# Shaping a minibinder for a herring ladderlectin-like protein

A leucine projects from a helix of the target, the ladderlectin-like protein of Clupea harengus, into the side of a 65-residue helical minibinder. Every complex described here is a computed model, and every outcome is a prediction drawn from such models, with nothing measured.

Target sequence: MKVLILAALLCMHSAVTHAATRAAPVSNSTASSMVEGPLPAVETGLPVYPSQCPSGWFTQGSRCFLMVTSKKNWKDAAVHCVGQQGSLASVQSSEEYNFLQSMVILSGQSSAWIGGFYFQGAWLWIDSAGFYYTNWKNQYGSGYPCLHLNSIGGWSNNHCASSRVFYCARPSC

Starting binder: NDDLELDENDSPEEVAEKKYKARQKRLGQRVVKAGHPQALYLILMLMKAGFSAAEVERRVREAMQ

Here is the predicted structure of the unmutated complex.
């Protein structure tokens, strides 16, 4: 049925808009008939794409990131990110890493939780991204199964109970 | 200030860069403490665009109005 296809297409419908949705130059009344004339039927039938990320989230590539500055342990941080309709952030490229490091540096924090965890002999991302890109500063034993990104560079594992600021991520739509 | 570590062997360009970064870090800490962590992104983008530290601070202050 079309339901599954429609859900996938909502994020990809931008090509139809031409980006000329405009806006709608929310101009004065006289301009509305001049500029738009007949309503663009697309305006009502198309999703508005004013921003690829929710307010307060940061765009980086095809993803949105949120820095949460109320400190939480790793588990509570993960729960918080789910409530924001995202996950603790995976870091999938050097470009994403550099952006997130710059943000933790500017925040004045020494580190921020990210979504890496150690489970049954492997490091995994909680958002199910592949754990292919790595940037270890320190890698300690399995008694420290949670990842934090460091302001001084790379990431390290640590006790999951310590409180830190953290990153949430979700796909850009 | 506490975040600025100058080396006597730093070139003038290295000193200027360290001072710039330290000033932006202080601005970042202030916006977080003020409850506006979203402004960190604006700071970063203005730094990448090459604005002076004073201009970054002015634009961030205006955006937080």
């Amino acid at each position: 049925m079309k339901v599954l296809i429609l859900a996938a297409l909502l994020c990809m419908h931008s090509a139809v808009t031409h980006a000329a949705t405009r806006a709608a130059p929310v101009s004065n009344s006289t301009a509305s008939s001049m500029v738009e004339g007949p309503l663009p039927a697309v305006e009502t039938g198309l999703p508005v794409y004013p921003s690829q990320c929710p307010s307060g989230w940061f765009t980086q590539g095809s993803r949105c990131f949120l820095m949460v500055t109320s400190k939480k342990n790793w588990k509570d941080a993960a729960v918080h990110c789910v409530g924001q309709q995202g996950s603790l952030a995976s870091v999938q490229s050097s470009e994403e890493y550099n952006f997130l490091q710059s943000m933790v540096i500017l925040s004045g924090q020494s580190s921020a939780w990210i979504g890496g965890f150690y489970f049954q002999g492997a490091w995994l991302w909680i958002d199910s991204a592949g754990f292919y890109y790595t940037n270890w500063k320190n890698q300690y034993g399995s008694g420290y199964p949670c990842l934090h990104l460091n302001s001084i560079g790379g990431w390290s594992n640590n006790h999951c109970a310590s409180s830190r600021v953290f990153y949430c991520a979700r796909p850009s739509c | 200030n506490d975040d600025l570590e100058l080396d006597e062997n730093d070139s003038p360009e290295e000193v200027a860069e360290k001072k710039y970064k330290a000033r932006q870090k202080r601005l970042g800490q202030r916006v977080v403490k003020a409850g506006h962590p979203q402004a960190l992104y604006l700071i970063l983008m203005l730094m990448k665009a090459g604005f002076s530290a004073a201009e970054v601070e002015r634009r961030v202050r205006e955006a937080m109005q």

That leucine is the target's L106. Binder helix 2 lays L40, I43, L44 and M47 against it, while Y41 meets target F58 and F99, and P37 meets target T69. From helix 1, Q29 reaches target G108, and V32 reaches target T69 and S107. Each variant makes its swaps in the current lead, the best binder so far, and is compared with it.

## Helix 2 and the aromatic patch

Is predicted binding lower or higher after V to I at position 15 and Y to E at position 41?

Result: Lower, so the starting design remains the current lead. Binder Y41 rests on target F58 and F99 and hydrogen-bonds to the backbone of target T59. E41 still touches the rings but loses that bond, and its charge probably suits them poorly. Position 15, in helix 1, has no lasting target contact, though its swap may share the blame.

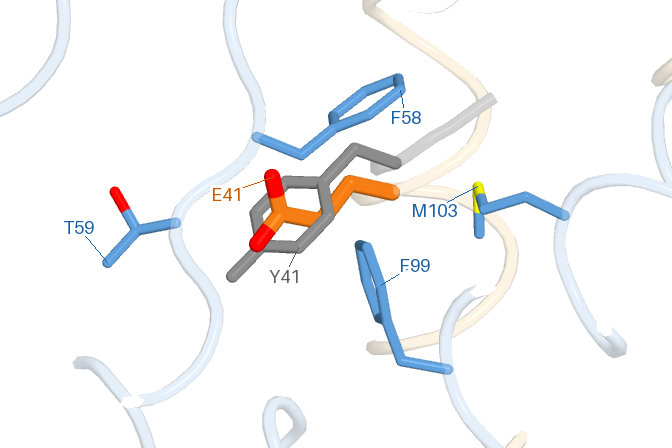
Y to E at position 41, with the old side chain gray, the new one orange, and target F58, T59, F99 and M103 blue. Each close-up shows one of several predicted models, with close polar atoms joined by dashes; the discussion ignores those that don't recur across predictions.

If a variant with L to Y at position 44 and F to Y at position 51 were built, would it be expected to outbind the current lead?

Result: Most likely, yes, and both swaps carry forward. The binder shifts, with Y44 keeping the leucine's contacts with target F99, S102 and M103 but leaving L106. A hydroxyl-tipped ring may suit this partly polar surface. Loop position 51 has no steady contact either way, and this variant cannot divide the credit.

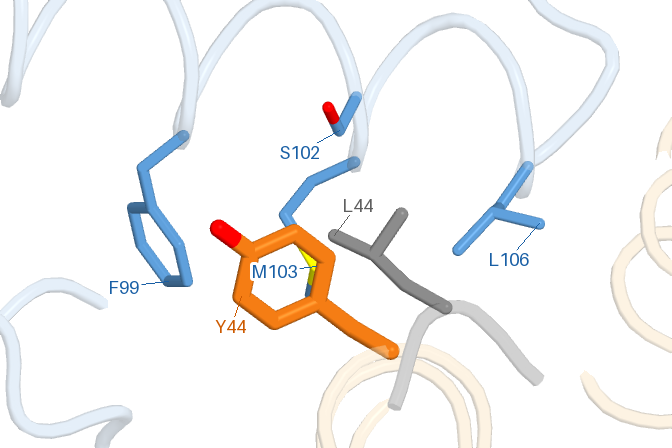
L to Y at position 44, with target F99, S102, M103 and L106.

Do Y to A at position 41 and A to L at position 63 make a stronger predicted binder?

Result: No, about equivalent, and neither is kept. A41 loses the hydrogen bond to target T59, but in a shifted pose it touches F58, F99 and now M103. A small nonpolar residue may be tolerable here, or binder L63, off the interface in helix 3, may offset a loss.

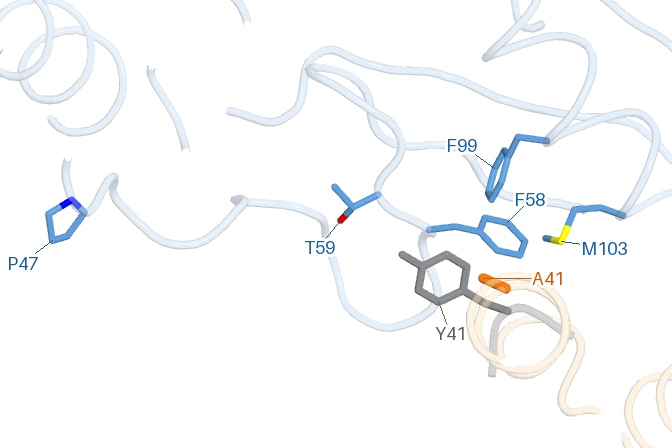
Y to A at position 41, with target P47, F58, T59, F99 and M103.

Which tag fits the prediction for L to N at position 42: better, worse or tie?

Result: Better, and N42 joins the current lead. Although it lies in helix 2, neither side chain steadily touches the target. The binder repositions, and its L40 loses contact with target M103. These contacts do not explain the gain.

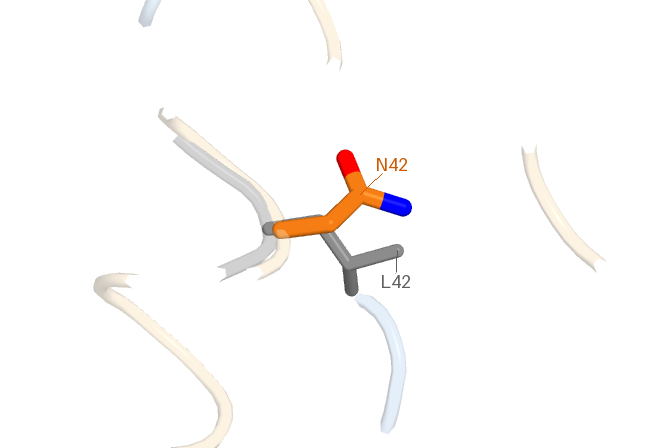
L to N at position 42, with the old binder laid onto the new pose.

## Around the edges of the site

With Y to L at position 20 and L to W at position 46, does the modelled binder hold the target more tightly?

Result: Seemingly not; its predicted grip loosens sharply, and both swaps are dropped. Neither binder Y20 in helix 1 nor L46 in helix 2 has a regular target contact beforehand, yet the variant cannot be placed reliably. The binder's own packing might be disturbed, but neither swap can be singled out.

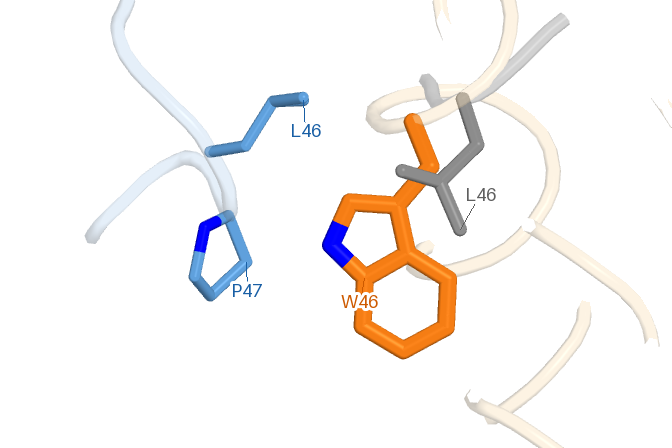
L to W at binder position 46, laid onto the earlier pose, with the target's L46 and P47.

Does computed binding go down or up after P to T at position 37?

Result: Far down, so proline stays. Binder P37 sits against target T69, whereas the T37 variant has no trustworthy placement. Proline restricts the backbone and often suits the start of a helix, so it may help position helix 2.

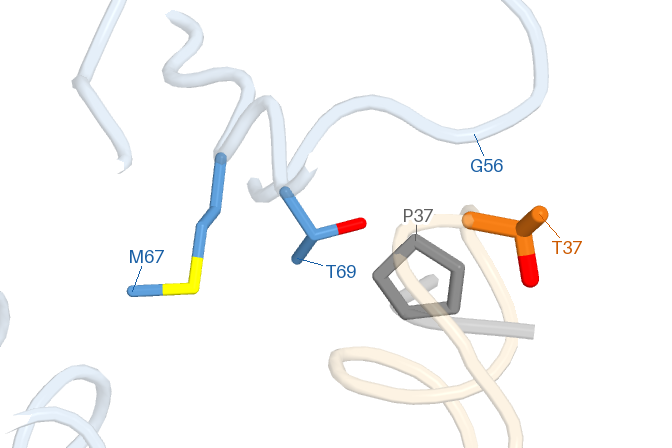
P to T at position 37, laid onto the earlier pose, with target G56, M67 and T69.

Suppose Q to M at position 24 and A to I at position 63 were built together: should the variant beat the current lead?

Result: Most likely, yes; predicted binding improves and both swaps are kept. Position 24, in helix 1, only grazes target L106 before and after, and position 63 stays off the interface. The pose moves, but the contacts give no clear reason for the gain or grounds to credit one swap.

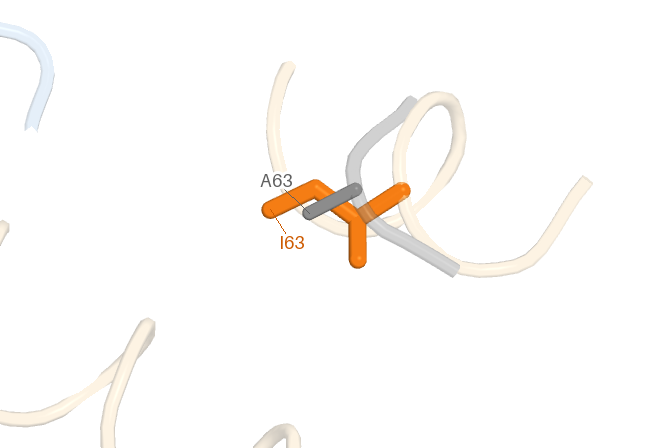
A to I at position 63, with the old binder laid onto the new pose.

Is the variant with L to F at position 4 and Y to L at position 44 predicted to be a stronger binder?

Result: No, weaker, and the current lead stands. In a binder loop, F4 gains a contact with target I105. Binder L44 adds target L106 and L40 regains M103, but Q38 leaves target G56 and Y41 no longer lies against T59. The new nonpolar contacts apparently fail to repay what is lost.

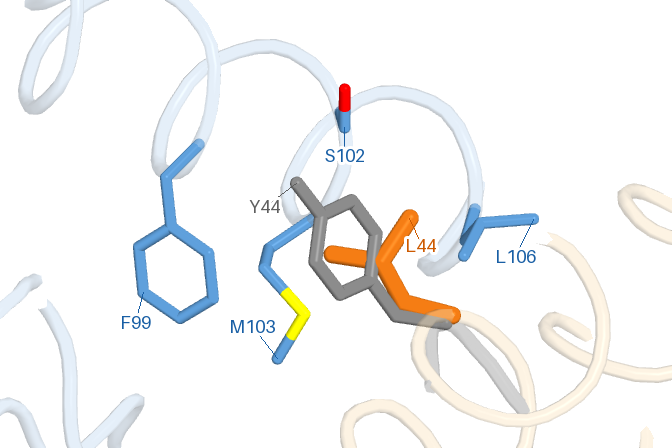
Y to L at position 44, with target F99, S102, M103 and L106.

## Helix 1 and the target's loops

Better, worse or tie: what is predicted for Q to A at position 29 with V to A at position 32?

Result: Worse by a wide margin, and neither is kept. Binder Q29 touches target G108 and shares a backbone-to-backbone hydrogen bond with L106, while V32 fits against target T69 and S107. A29 merely brushes L106, and A32 only skims S107. As the binder shifts, its L40 regains target M103 and its Y41 stops resting on T59. The alanines seem too short to fill this edge, though their separate costs are unknown.

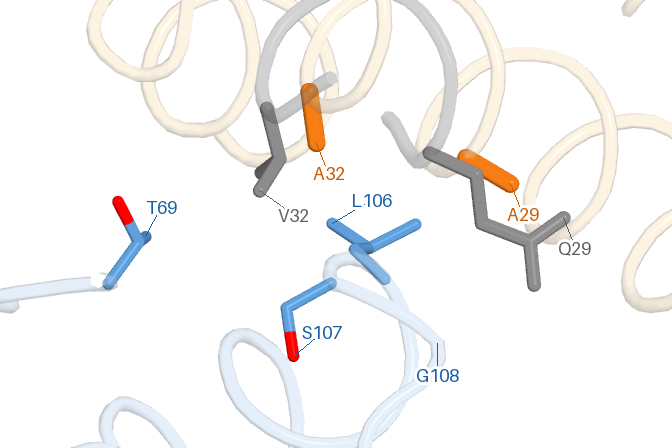
Q to A at position 29 and V to A at position 32, with target T69, L106, S107 and G108.

Is a tighter hold expected from Q to H at position 29 and Q to H at position 38?

Result: Seemingly not; the modelled grip loosens greatly, so both glutamines stay. In an altered pose, H29 keeps the backbone bond to target L106 but loses G108. H38, in helix 2, touches target G56 as Q38 does. Losing G108 is a plausible cause, but either swap could contribute.

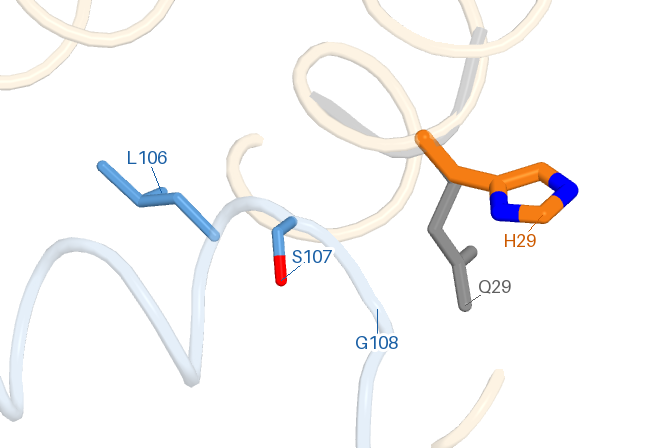
Q to H at position 29, with target L106, S107 and G108.

## The binder's loops and the face of helix 2

Is modelled binding lower or higher after L to V at position 4?

Result: Neither; it is essentially the same, and L4 stays. Neither residue makes a persistent target contact from this loop, which fits the lack of change.

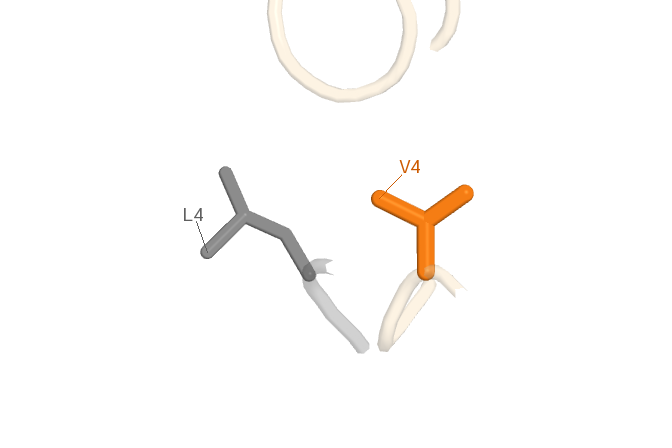
L to V at position 4, with the old binder laid onto the new pose.

Would a variant built with Y to N at position 41 be expected to bind better than the current lead?

Result: Probably not; it falls far short and is set aside. N41 keeps only target F58, losing F99, T59 and the hydrogen bond, and binder Q38 leaves target G56. Alongside the glutamate and alanine variants, this suggests that the patch tolerates a small nonpolar residue better than a strongly polar one.

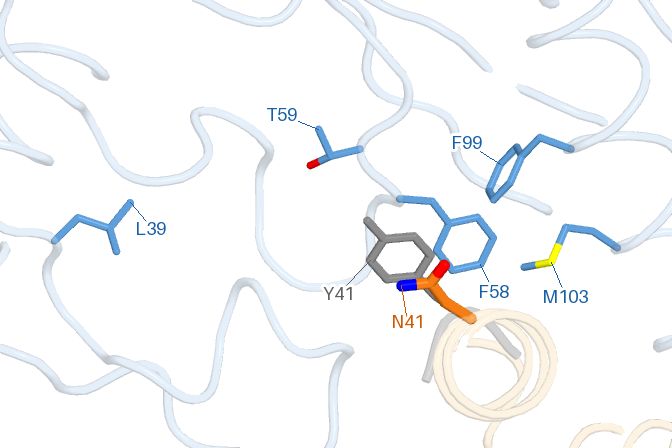
Y to N at position 41, with target L39, F58, T59, F99 and M103.

Does Y to L at position 51 give a stronger computed binder?

Result: No, weaker, so Y51 remains. Neither side chain engages the target consistently from this loop, leaving the loss unexplained by contacts.

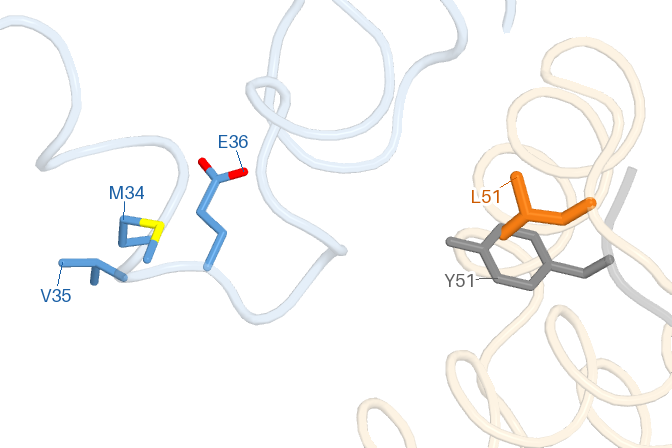
Y to L at position 51, with target M34, V35 and E36.

How should the prediction for Y to L at position 44 alone be tagged: better, worse or tie?

Result: Worse, so Y44 stays. L44 keeps target F99, S102 and M103 and adds L106, and binder L40 regains M103. However, the binder shifts, and its Y41 loses both its packing and its hydrogen bond with target T59. This isolates a benefit of Y44, perhaps that it seats helix 2 so that Y41 can reach the target's strand.

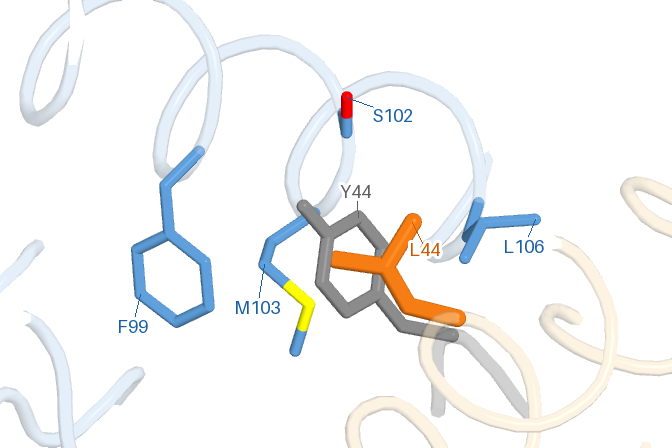
Y to L at position 44 alone, with target F99, S102, M103 and L106.

Does the model hold on more tightly with L to K at position 40 and Y to L at position 44?

Result: Seemingly not; the predicted grip is far looser, and neither swap is kept. In the current lead, L40 lies against target L106 and S107, and Y44 against F99, S102 and M103. The variant has no dependable bound arrangement. Since the swap at 44 alone costs less, lysine probably adds harm by bringing charge to a largely nonpolar surface.

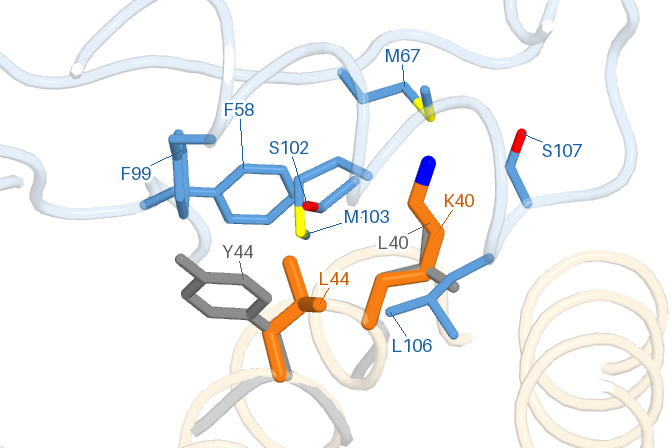
L to K at position 40 and Y to L at position 44, laid onto the earlier pose, with target F58, M67, F99, S102, M103, L106 and S107.

Is expected binding lower or higher after L to D at position 40?

Result: Much lower, and leucine stays. Where L40 nestles against target L106 and S107, D40 leaves the binder's placement uncertain. With both charges faring badly, the likely problem is burying a charge of either sign.

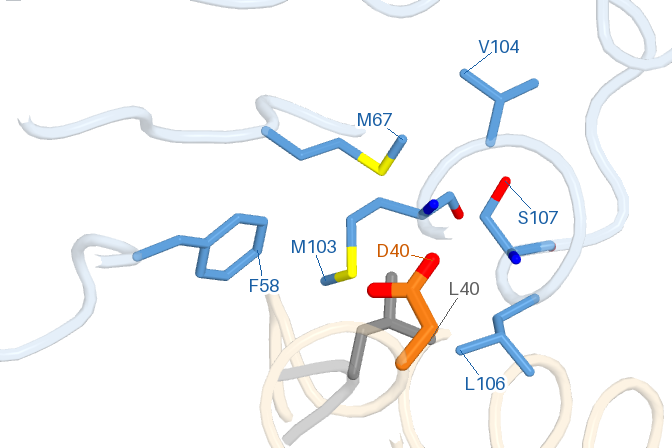
L to D at position 40, laid onto the earlier pose, with target F58, M67, M103, V104, L106 and S107.

## The whole interface

The best design carries Q to M at position 24, L to N at position 42, L to Y at position 44, F to Y at position 51 and A to I at position 63. It is predicted to bind far better than the start, through a confidently modelled interface.

Final binder: NDDLELDENDSPEEVAEKKYKARMKRLGQRVVKAGHPQALYNIYMLMKAGYSAAEVERRVREIMQ

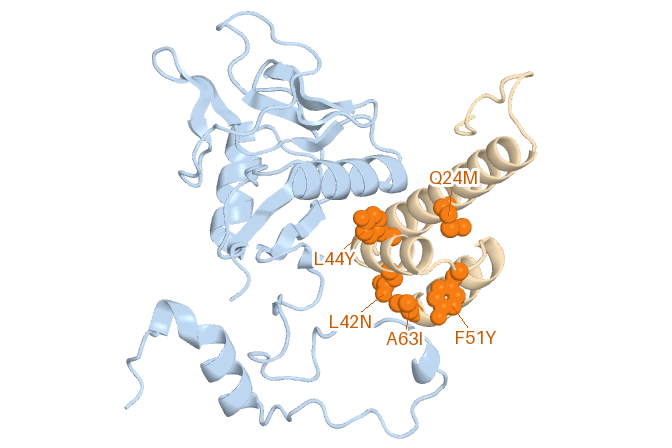
The final complex, with the target pale blue, the binder pale orange, and side chains that differ from the start as orange spheres.

The predictions favor a largely nonpolar face on binder helix 2: L40, I43 and M47 around target L106, and tyrosine over leucine at 44, against target F99, S102 and M103. At 41, tyrosine covers target F58 and F99 and bonds to T59, although alanine ties when paired with another swap. At the edge, they favor rigid P37 and branched V32 against target T69, with Q29 and Q38 beside target G108 and G56; positions 29, 32 and 38 are tested only in pairs. Binder N42, Y51 and the pairing of M24 with I63 are favored for reasons the contacts do not reveal.

They disfavor charge at binder position 40, strongly polar residues at 41, threonine at 37, and trimming 29 and 32 together. Histidines at both 29 and 38 also fare poorly, as does leucine at 20 combined with tryptophan at 46.